The target is a phage-related protein from Nocardia, possibly a single domain of it.

Target sequence: MPRWAIVVEQTTGFGDSKTWSPKILTEVMGTREQALAKVPDLVSKFIPDHPKLISRRTLLRDGDTFMLIAKGWSDEYHCLFRVWEVLSDSENHPDRVRDKRASR

Starting nanobody, numbered sequentially along the chain: QVQLVESGGGLVQAGGSLRLSCAASGFTNPIYAMGWYRQAPGKEREFVAAIVVSNGDTYYADSVKGRFTISRDNAKNTVYLQMNSLKPEDTAVYYCAVQELLDTDTPRYKMYWGQGTQVTVSS

Modelled complex:
């Protein structure tokens, strides 16, 4: 089955260390459409790193891309949400390695 | 009905101090944050300071850090702004702002504003 990541890009960090960076929110095994169907609920509940005091949230959609505009008490930030196909992952699952003991 | 009652403004010499207060009443949902904005003639309204009700976290505009202190009286739903080392640049109408939390699930908020109190700092 294809593996999909729902990724948020947002401003993270503090002061001079603020940067635009991605983060995987969750993964979906199945179709791209199944992953996209989960995005509206995830965005509606998402609390961005900035601004620290949110006074207004606006959720926007353009095709398969979602944007959250978060207006704060003094500033405004946005977050982008996209679905990406996971092509590879170098990390092994330790529990799978341990659970193979019975089949040896 | 929601009411915000501001007090404590006035005329003061540079280097002096003032203490603003804002008493909030009539809210049917929890107050999330309370604070202050200000507006000088010919300028846009700007953030001054805020306090989060649930945990007491405070936030300040860079221009007032170290000179202004925000605090809150939980028993009275009253927020205070202690303004020390006042400068002519602090001259403005100061507005109390209160943020009501309407819904925690898909967070929704409503902002309320006081009528403003004049602070004038003479040189």
């Amino acid at each position: 089955m294809p593996r999909w990541a729902i990724v948020v890009e947002q401003t993270t960090g503090f002061g001079d260390s603020k940067t635009w960076s991605p983060k995987i929110l969750t993964e979906v095994m199945g179709t791209r459409e199944q992953a996209l169907a989960k995005v509206p609920d995830l965005v509606s509940k998402f609390i961005p790193d900035h601004p620290k005091l949110i006074s207004r949230r606006t959720l926007l959609r353009d095709g398969d891309t979602f944007m959250l505009i978060a207006k704060g008490w003094s500033d405004e930030y946005h977050c982008l949400f996209r679905v990406w196909e996971v092509l590879s992952d170098s990390e092994n699952h330790p529990d799978r390695v341990r659970d193979k003991r019975a089949s040896r | 009905q929601v009411q915000l009652v501001e007090s404590g403004g006035g005329l003061v010499q540079a280097g002096g101090s003032l203490r603003l207060s804002c008493a909030a009443s009539g809210f049917t949902n929890p107050i999330y944050a309370m604070g202050w904005y200000r507006q000088a003639p010919g300028k846009e309204r700007e953030f001054v300071a805020a306090i989060v009700v649930s945990n007491g976290d405070t936030y300040y505009a860079d221009s007032v850090k170290g000179r202004f202190t925000i605090s809150r009286d939980n028993a009275k739903n009253t927020v205070y702004l202690q303004m020390n080392s006042l400068k002519p640049e602090d001259t403005a109408v100061y507005y109390c702002a209160v943020q009501e939390l309407l819904d925690t699930d898909t967070p929704r908020y409503k902002m309320y504003w006081g009528q403003g109190t004049q602070v004038t700092v003479s040189s």

All structures and binding changes here are computed predictions, not measurements.

## Round 1: Along CDR3

Problem: Should we expect the binder changes Ala97 to Tyr, Thr106 to Glu and Tyr109 to His to boost binding?

Solution: No, expect a steep decline. In the starting design, Ala97 touches the target's Trp73, Thr106 its Ser44, and Tyr109 its Ile54 and Ser55. The variant cannot be placed reliably, so its contacts are unknown. A tyrosine at 97 may crowd Trp73. The starting design remains the incumbent.

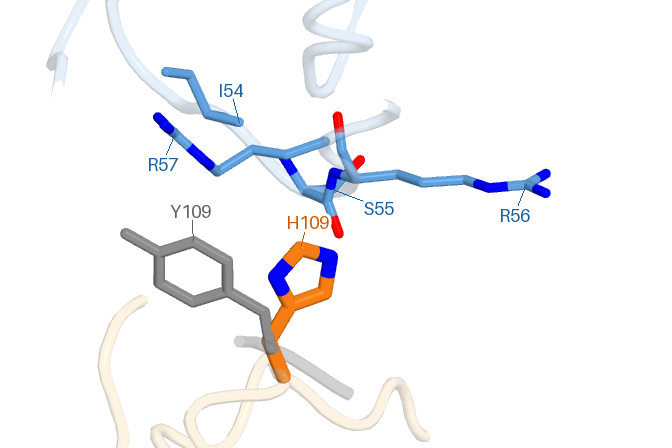
Tyr109 to His, overlaid on the earlier pose near target Ile54, Ser55 and Arg57, with the old side chain gray, the new orange and the target blue. Here and below, any dashes link polar atoms that lie close in one sampled model; the discussion ignores those that don't recur across predictions.

## Round 2: Positions 33 and 99

Problem: What's the verdict on Ala33 to Val in CDR1 and Gln99 to Asn in CDR3?

Solution: Unfavourable, with much weaker predicted binding. Both original residues lie against target Trp73, and Gln99 hydrogen-bonds to it and to the backbone of Ile54. No dependable pose emerges. The shorter asparagine may not reach both partners, or valine may take up too much room.

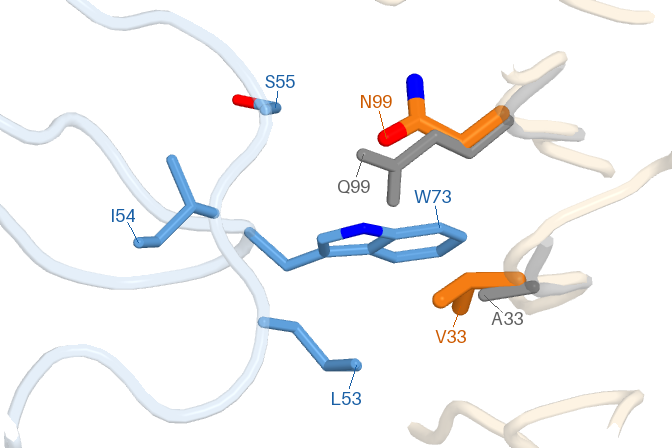
Ala33 to Val and Gln99 to Asn, overlaid on the earlier pose near target Ile54 and Trp73.

## Round 3: Three CDR3 side chains

Problem: Do Ala97 to Tyr, Gln99 to Ile and Met111 to Trp render the binder less effective?

Solution: Yes, far less effective in the prediction. All three original residues contact target Trp73, and Met111 also meets Ser55. The new pose is uncertain, but isoleucine cannot make glutamine's side-chain hydrogen bonds, and two added aromatics could overfill the space.

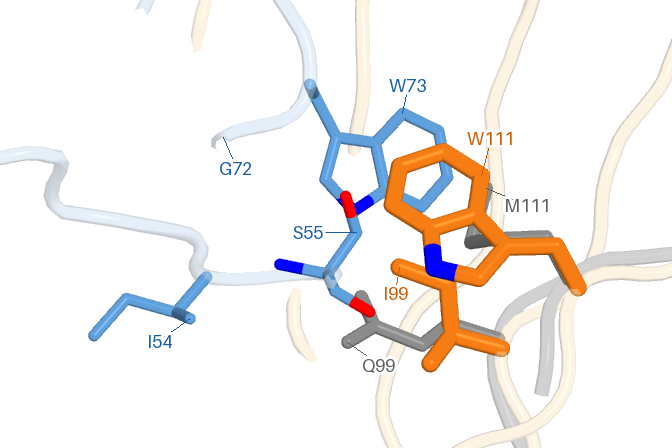
Gln99 to Ile and Met111 to Trp, overlaid on the earlier pose near target Ile54, Ser55 and Trp73.

## Round 4: Three tyrosines

Problem: Should we expect Tyr32 to Phe, Tyr59 to Asp and Tyr109 to Trp, one in each CDR, to strengthen binding?

Solution: No, a decline is predicted. The pose shifts. Phe32 meets target Ile47, Asp59 gives up target Leu53 and forms a salt bridge with Lys18, and Trp109 trades target Ser55 for Arg57. Other binder residues gain Leu53, but Ala33 and the framework's Phe47 lose target Trp73, which may outweigh the gains.

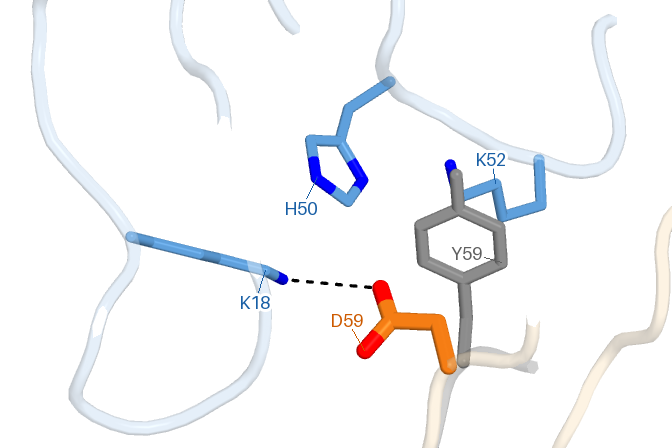
Tyr59 to Asp near target Lys18, His50 and Lys52, with the old binder overlaid on the new pose.

## Round 5: Positions 52, 105 and 106

Problem: What's the verdict on Val52 to Ile in CDR2, with Asp105 to Thr and Thr106 to Tyr in CDR3?

Solution: Favourable: predicted binding improves, and this becomes the incumbent. Where Thr106 reached only target Ser44, Tyr106 lies along the helix at Asp41, Ser44 and Lys45 and hydrogen-bonds to Asp41. Ile52 keeps valine's contact with target Leu53, while Thr105 only grazes the helix. A ring that covers surface and carries a hydroxyl plausibly explains the gain, though three changes share the credit.

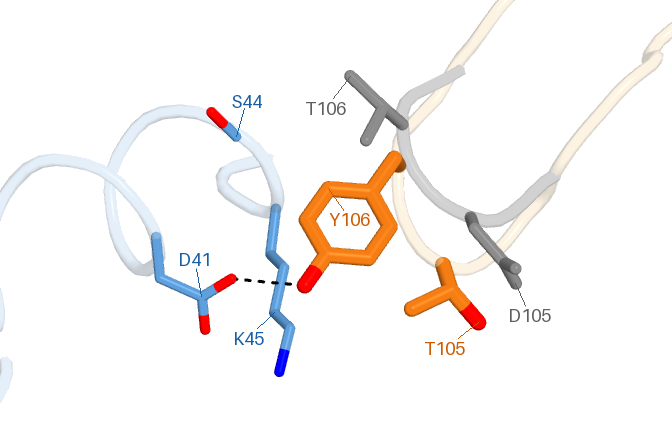
Thr106 to Tyr and Asp105 to Thr beside target Asp41, Ser44 and Lys45.

## Round 6: Positions 59 and 111

Problem: Do Tyr59 to Leu in CDR2 and Met111 to Lys in CDR3 make the binder less effective?

Solution: No, it is predicted to be more effective, and both changes carry forward. Tyr59 touched target Lys52 and Leu53; Leu59 touches just Leu53, a natural hydrophobic partner. Lys111, like methionine, rests against target Trp73. The binder's Tyr32 and Ala33 gain Leu53 and its Tyr109 gains Arg57, while Ala50 loses Leu53 and Tyr32 loses a hydrogen bond to the target backbone. The benefit may come from this resettling.

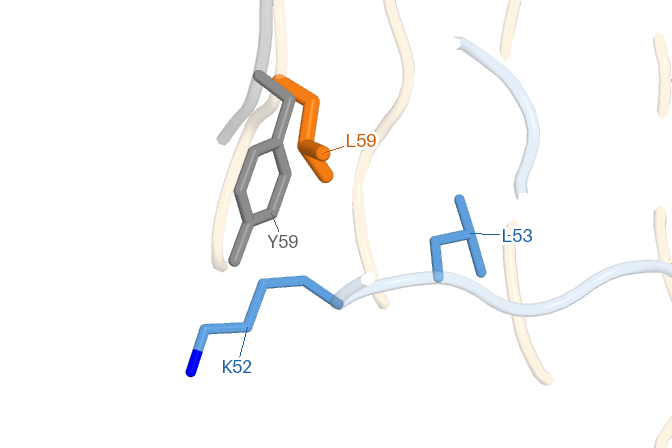
Tyr59 to Leu beside target Lys52 and Leu53.

## Round 7: Positions 32 and 104

Problem: Should we expect Tyr32 to Asp in CDR1 and Thr104 to Lys in CDR3 to boost binding?

Solution: Yes, a boost is likely, and this is the new incumbent. Tyr32 lay against target Leu53, whereas Asp32 only brushes Leu53 and Ile54. Neither residue at 104 has a lasting target contact. The contacts do not explain this gain.

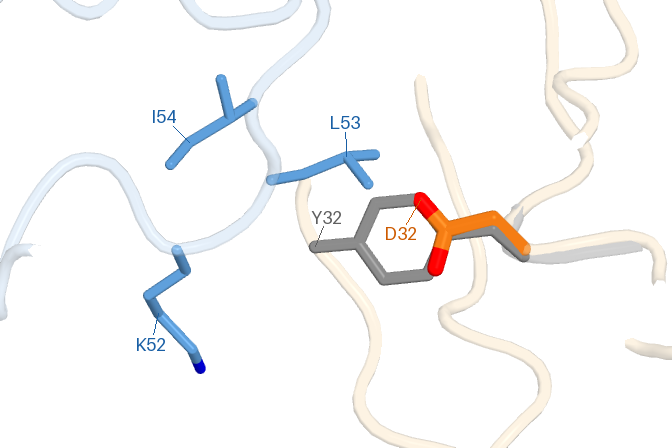
Tyr32 to Asp near target Lys52, Leu53 and Ile54.

## Round 8: Neighbours in CDR3

Problem: What's the verdict on Tyr106 to Phe and Pro107 to Ser?

Solution: Unfavourable, with far weaker binding predicted. Lacking the hydroxyl, Phe106 loses the hydrogen bond to target Asp41 and touches only Ser44. Ser107 keeps target Arg57 but loses Ile47, and the binder's Tyr109 slips off Arg57. Proline's ring may both cover Ile47 and stiffen the loop.

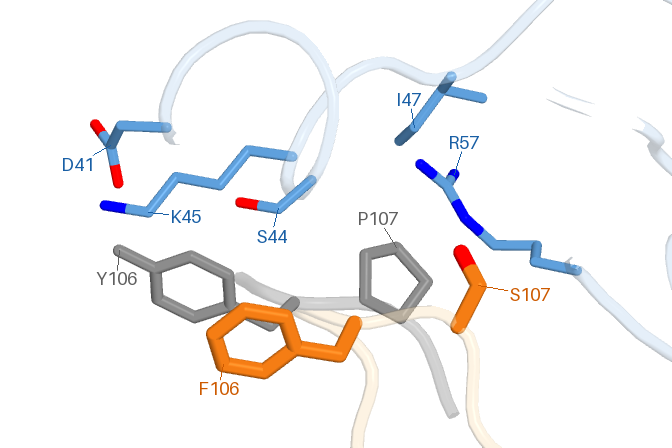
Tyr106 to Phe and Pro107 to Ser near target Asp41, Ser44, Ile47 and Arg57.

## Round 9: Positions 59, 108 and 109

Problem: Do Leu59 to Tyr in CDR2, with Arg108 to Gln and Tyr109 to Phe in CDR3, render the binder less effective?

Solution: Yes, less effective as modelled. The incumbent's Leu59 touches both target Lys52 and Leu53, but tyrosine keeps only Lys52. Phe109 holds target Ile54 and Ser55 yet loses Arg57, perhaps for want of the hydroxyl's reach. Position 108 makes no consistent contact either way.

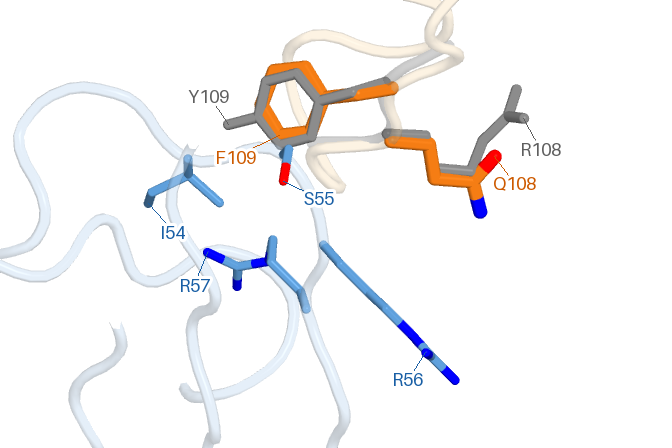
Tyr109 to Phe and Arg108 to Gln near target Ile54, Ser55 and Arg57.

## Round 10: Across the three loops

Problem: Should we expect Gly35 to Asp, Leu59 to Lys and Pro107 to Phe to improve binding?

Solution: No, expect a sharp drop. In the incumbent, Gly35 grazes target Trp73, Leu59 meets Lys52 and Leu53, and Pro107 meets Ile47 and Arg57. With no trustworthy new pose, we can only speculate: Asp35 may bury a charge beside Trp73, and Lys59 may repel target Lys52.

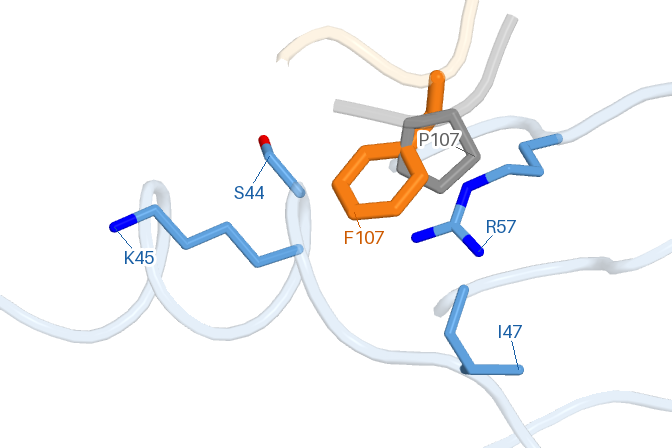
Pro107 to Phe, overlaid on the earlier pose near target Ile47 and Arg57.

## Round 11: Positions 34, 59 and 106

Problem: What's the verdict on Met34 to His, Leu59 to Asp and Tyr106 to Trp?

Solution: Unfavourable: predicted binding falls a long way. His34, like methionine, hardly reaches target Trp73. Asp59 exchanges packing against target Lys52 and Leu53 for a hydrogen bond to Ser74. Trp106 covers target Ser44 and Lys45 but misses Asp41, suggesting that ring size cannot replace a well-placed hydroxyl.

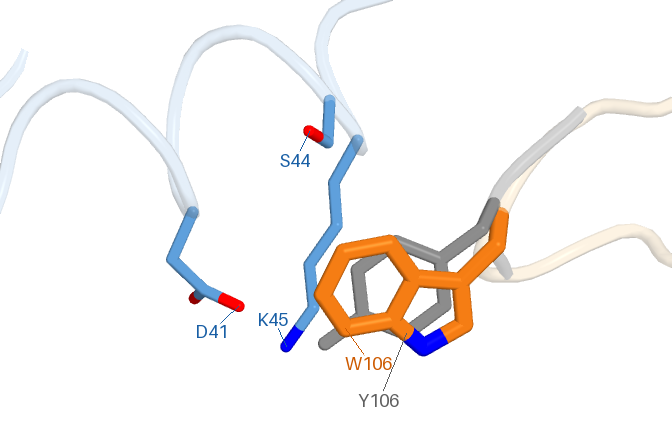
Tyr106 to Trp beside target Asp41, Ser44 and Lys45.

## Round 12: Positions 35, 99 and 106

Problem: Do Gly35 to Tyr, Gln99 to Arg and Tyr106 to Phe leave the binder less effective?

Solution: Yes, much less effective by prediction. The binding position is unresolved. The changes enlarge two residues beside target Trp73, endanger Gln99's hydrogen bonds and remove the hydroxyl that bonds to target Asp41. Any of these could be responsible.

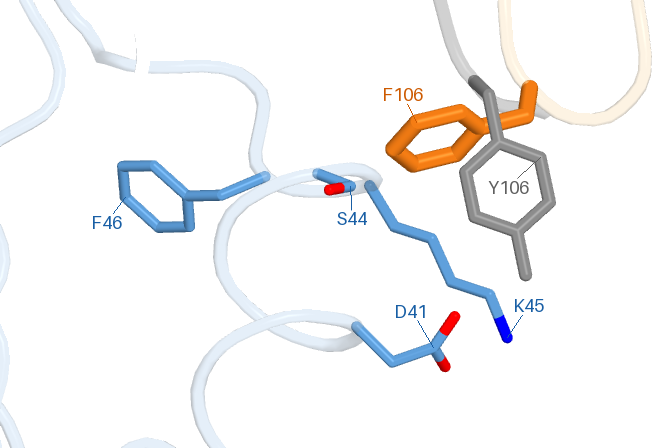
Tyr106 to Phe, overlaid on the earlier pose near target Asp41, Ser44 and Lys45.

## Round 13: Positions 52, 98 and 106

Problem: Should we expect Ile52 to Leu, Val98 to Thr and Tyr106 to Val to boost binding?

Solution: No, expect a large decline. The binder's Leu52 keeps target Leu53 but loses target Lys52, and position 98 stays marginal to Trp73. Val106 touches only target Ser44, apparently too short to span the helix from Asp41 to Lys45.

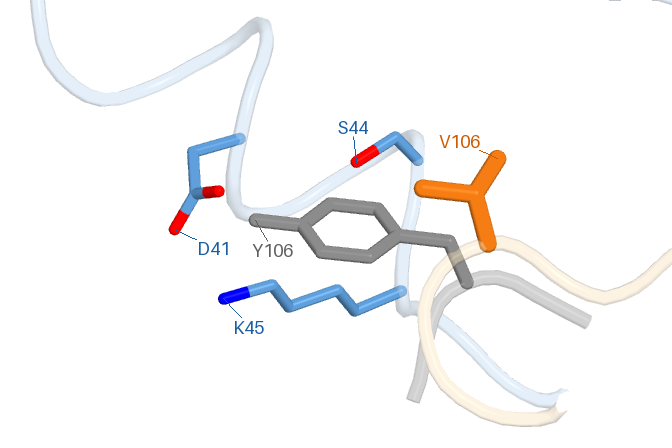
Tyr106 to Val beside target Asp41, Ser44 and Lys45.

## Round 14: Positions 35, 106 and 111

Problem: What's the verdict on Gly35 to Val, Tyr106 to Thr and Lys111 to Arg?

Solution: Unfavourable, with much weaker computed binding. Arg111 keeps target Trp73, and the binder's Val35 and Trp113 now press against it, but Ala33 and Ala50 lose it. Valine may be nudging the ring out of place. Thr106 retains only target Ser44, so a hydroxyl on a short side chain seems insufficient.

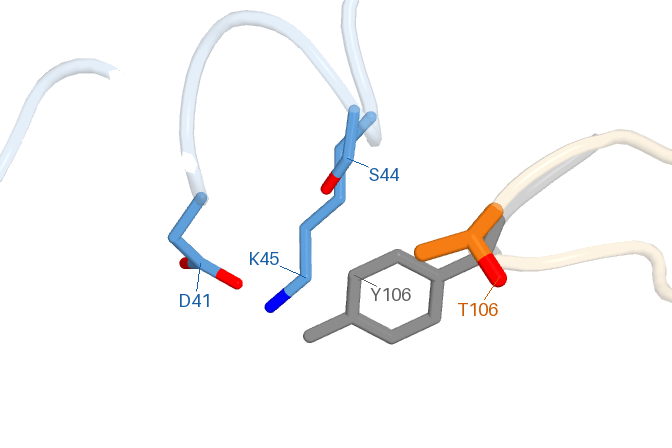
Tyr106 to Thr beside target Asp41, Ser44 and Lys45.

## Round 15: Positions 107 and 109

Problem: Do Pro107 to Thr and Tyr109 to Phe in CDR3 render the binder less effective?

Solution: Yes, it is predicted to be far less effective. Thr107 loses target Ile47, and Phe109 loses target Arg57. Binder residues left unchanged suffer too: Tyr106 parts from Asp41, and Thr105 from Lys45. This fits the idea that proline helps hold the loop against the helix, although it is not changed alone.

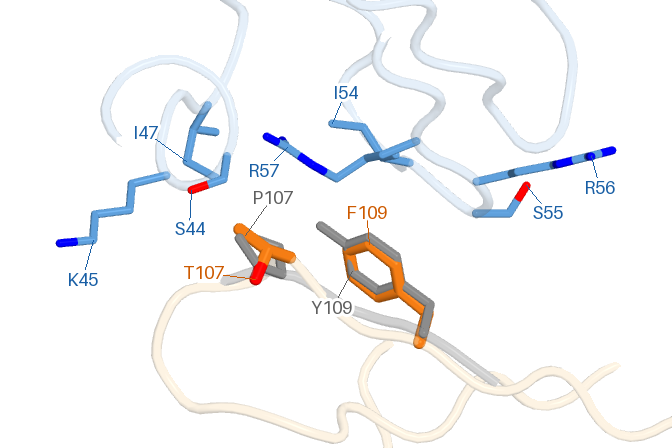
Pro107 to Thr and Tyr109 to Phe near target Ile47, Ile54, Ser55 and Arg57.

## Round 16: Two CDR3 tyrosines

Problem: Should we expect Tyr106 to Arg and Tyr109 to Asn to strengthen binding?

Solution: No, a steep decline is likely. Arginine could in principle pair with target Asp41, yet Arg106 makes no lasting contact, perhaps repelled by the target's Lys45. Asn109 hydrogen-bonds to the backbone of target Ile54 but gives up tyrosine's packing across Ile54, Ser55 and Arg57.

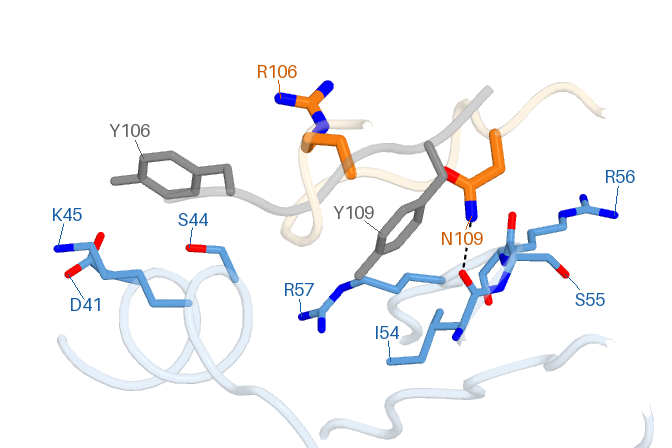
Tyr106 to Arg and Tyr109 to Asn near target Asp41, Lys45, Ile54 and Arg57.

## What the target wants

The best design comes from round 7 and carries the changes of rounds 5, 6 and 7. It is predicted to bind far better than the start, with a confidently modelled interface.

Final sequence: QVQLVESGGGLVQAGGSLRLSCAASGFTNPIDAMGWYRQAPGKEREFVAAIIVSNGDTLYADSVKGRFTISRDNAKNTVYLQMNSLKPEDTAVYYCAVQELLDKTYPRYKKYWGQGTQVTVSS

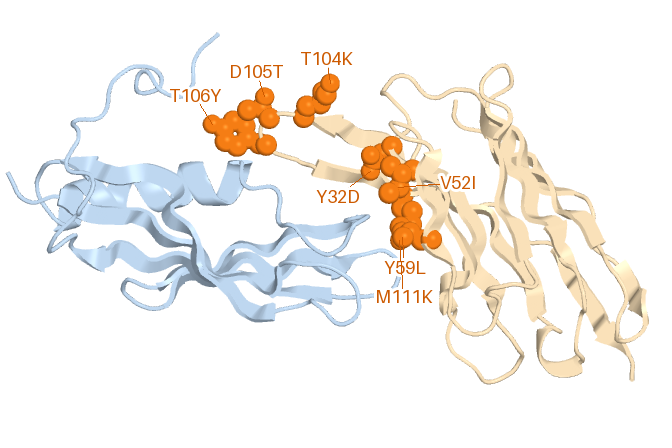
The final complex, with the target pale blue, the binder pale orange and side chains that differ from the start as orange spheres.

The predictions favour a pocket for target Trp73 lined by the binder's small Ala33, Ala50 and Ala97, its framework aromatics Tyr37 and Phe47, and the long Lys111. Tyr37 hydrogen-bonds to Trp73's backbone, and Gln99 to both Trp73 and the backbone of target Ile54.

Against target Lys52 and Leu53, they favour aliphatic Ile52 and Leu59 on the binder, with its Asp57 forming a salt bridge to that lysine. In CDR3, they favour Tyr106 to span the target's helix and bond to Asp41, Pro107 against target Ile47 and Arg57, and Tyr109 across target Ile54, Ser55 and Arg57.

They argue against enlarging binder positions 33, 35 or 97, putting a charge at 59, or replacing Gln99, Tyr106, Pro107 or Tyr109. Because every change comes in a group, these preferences for individual positions remain inferences.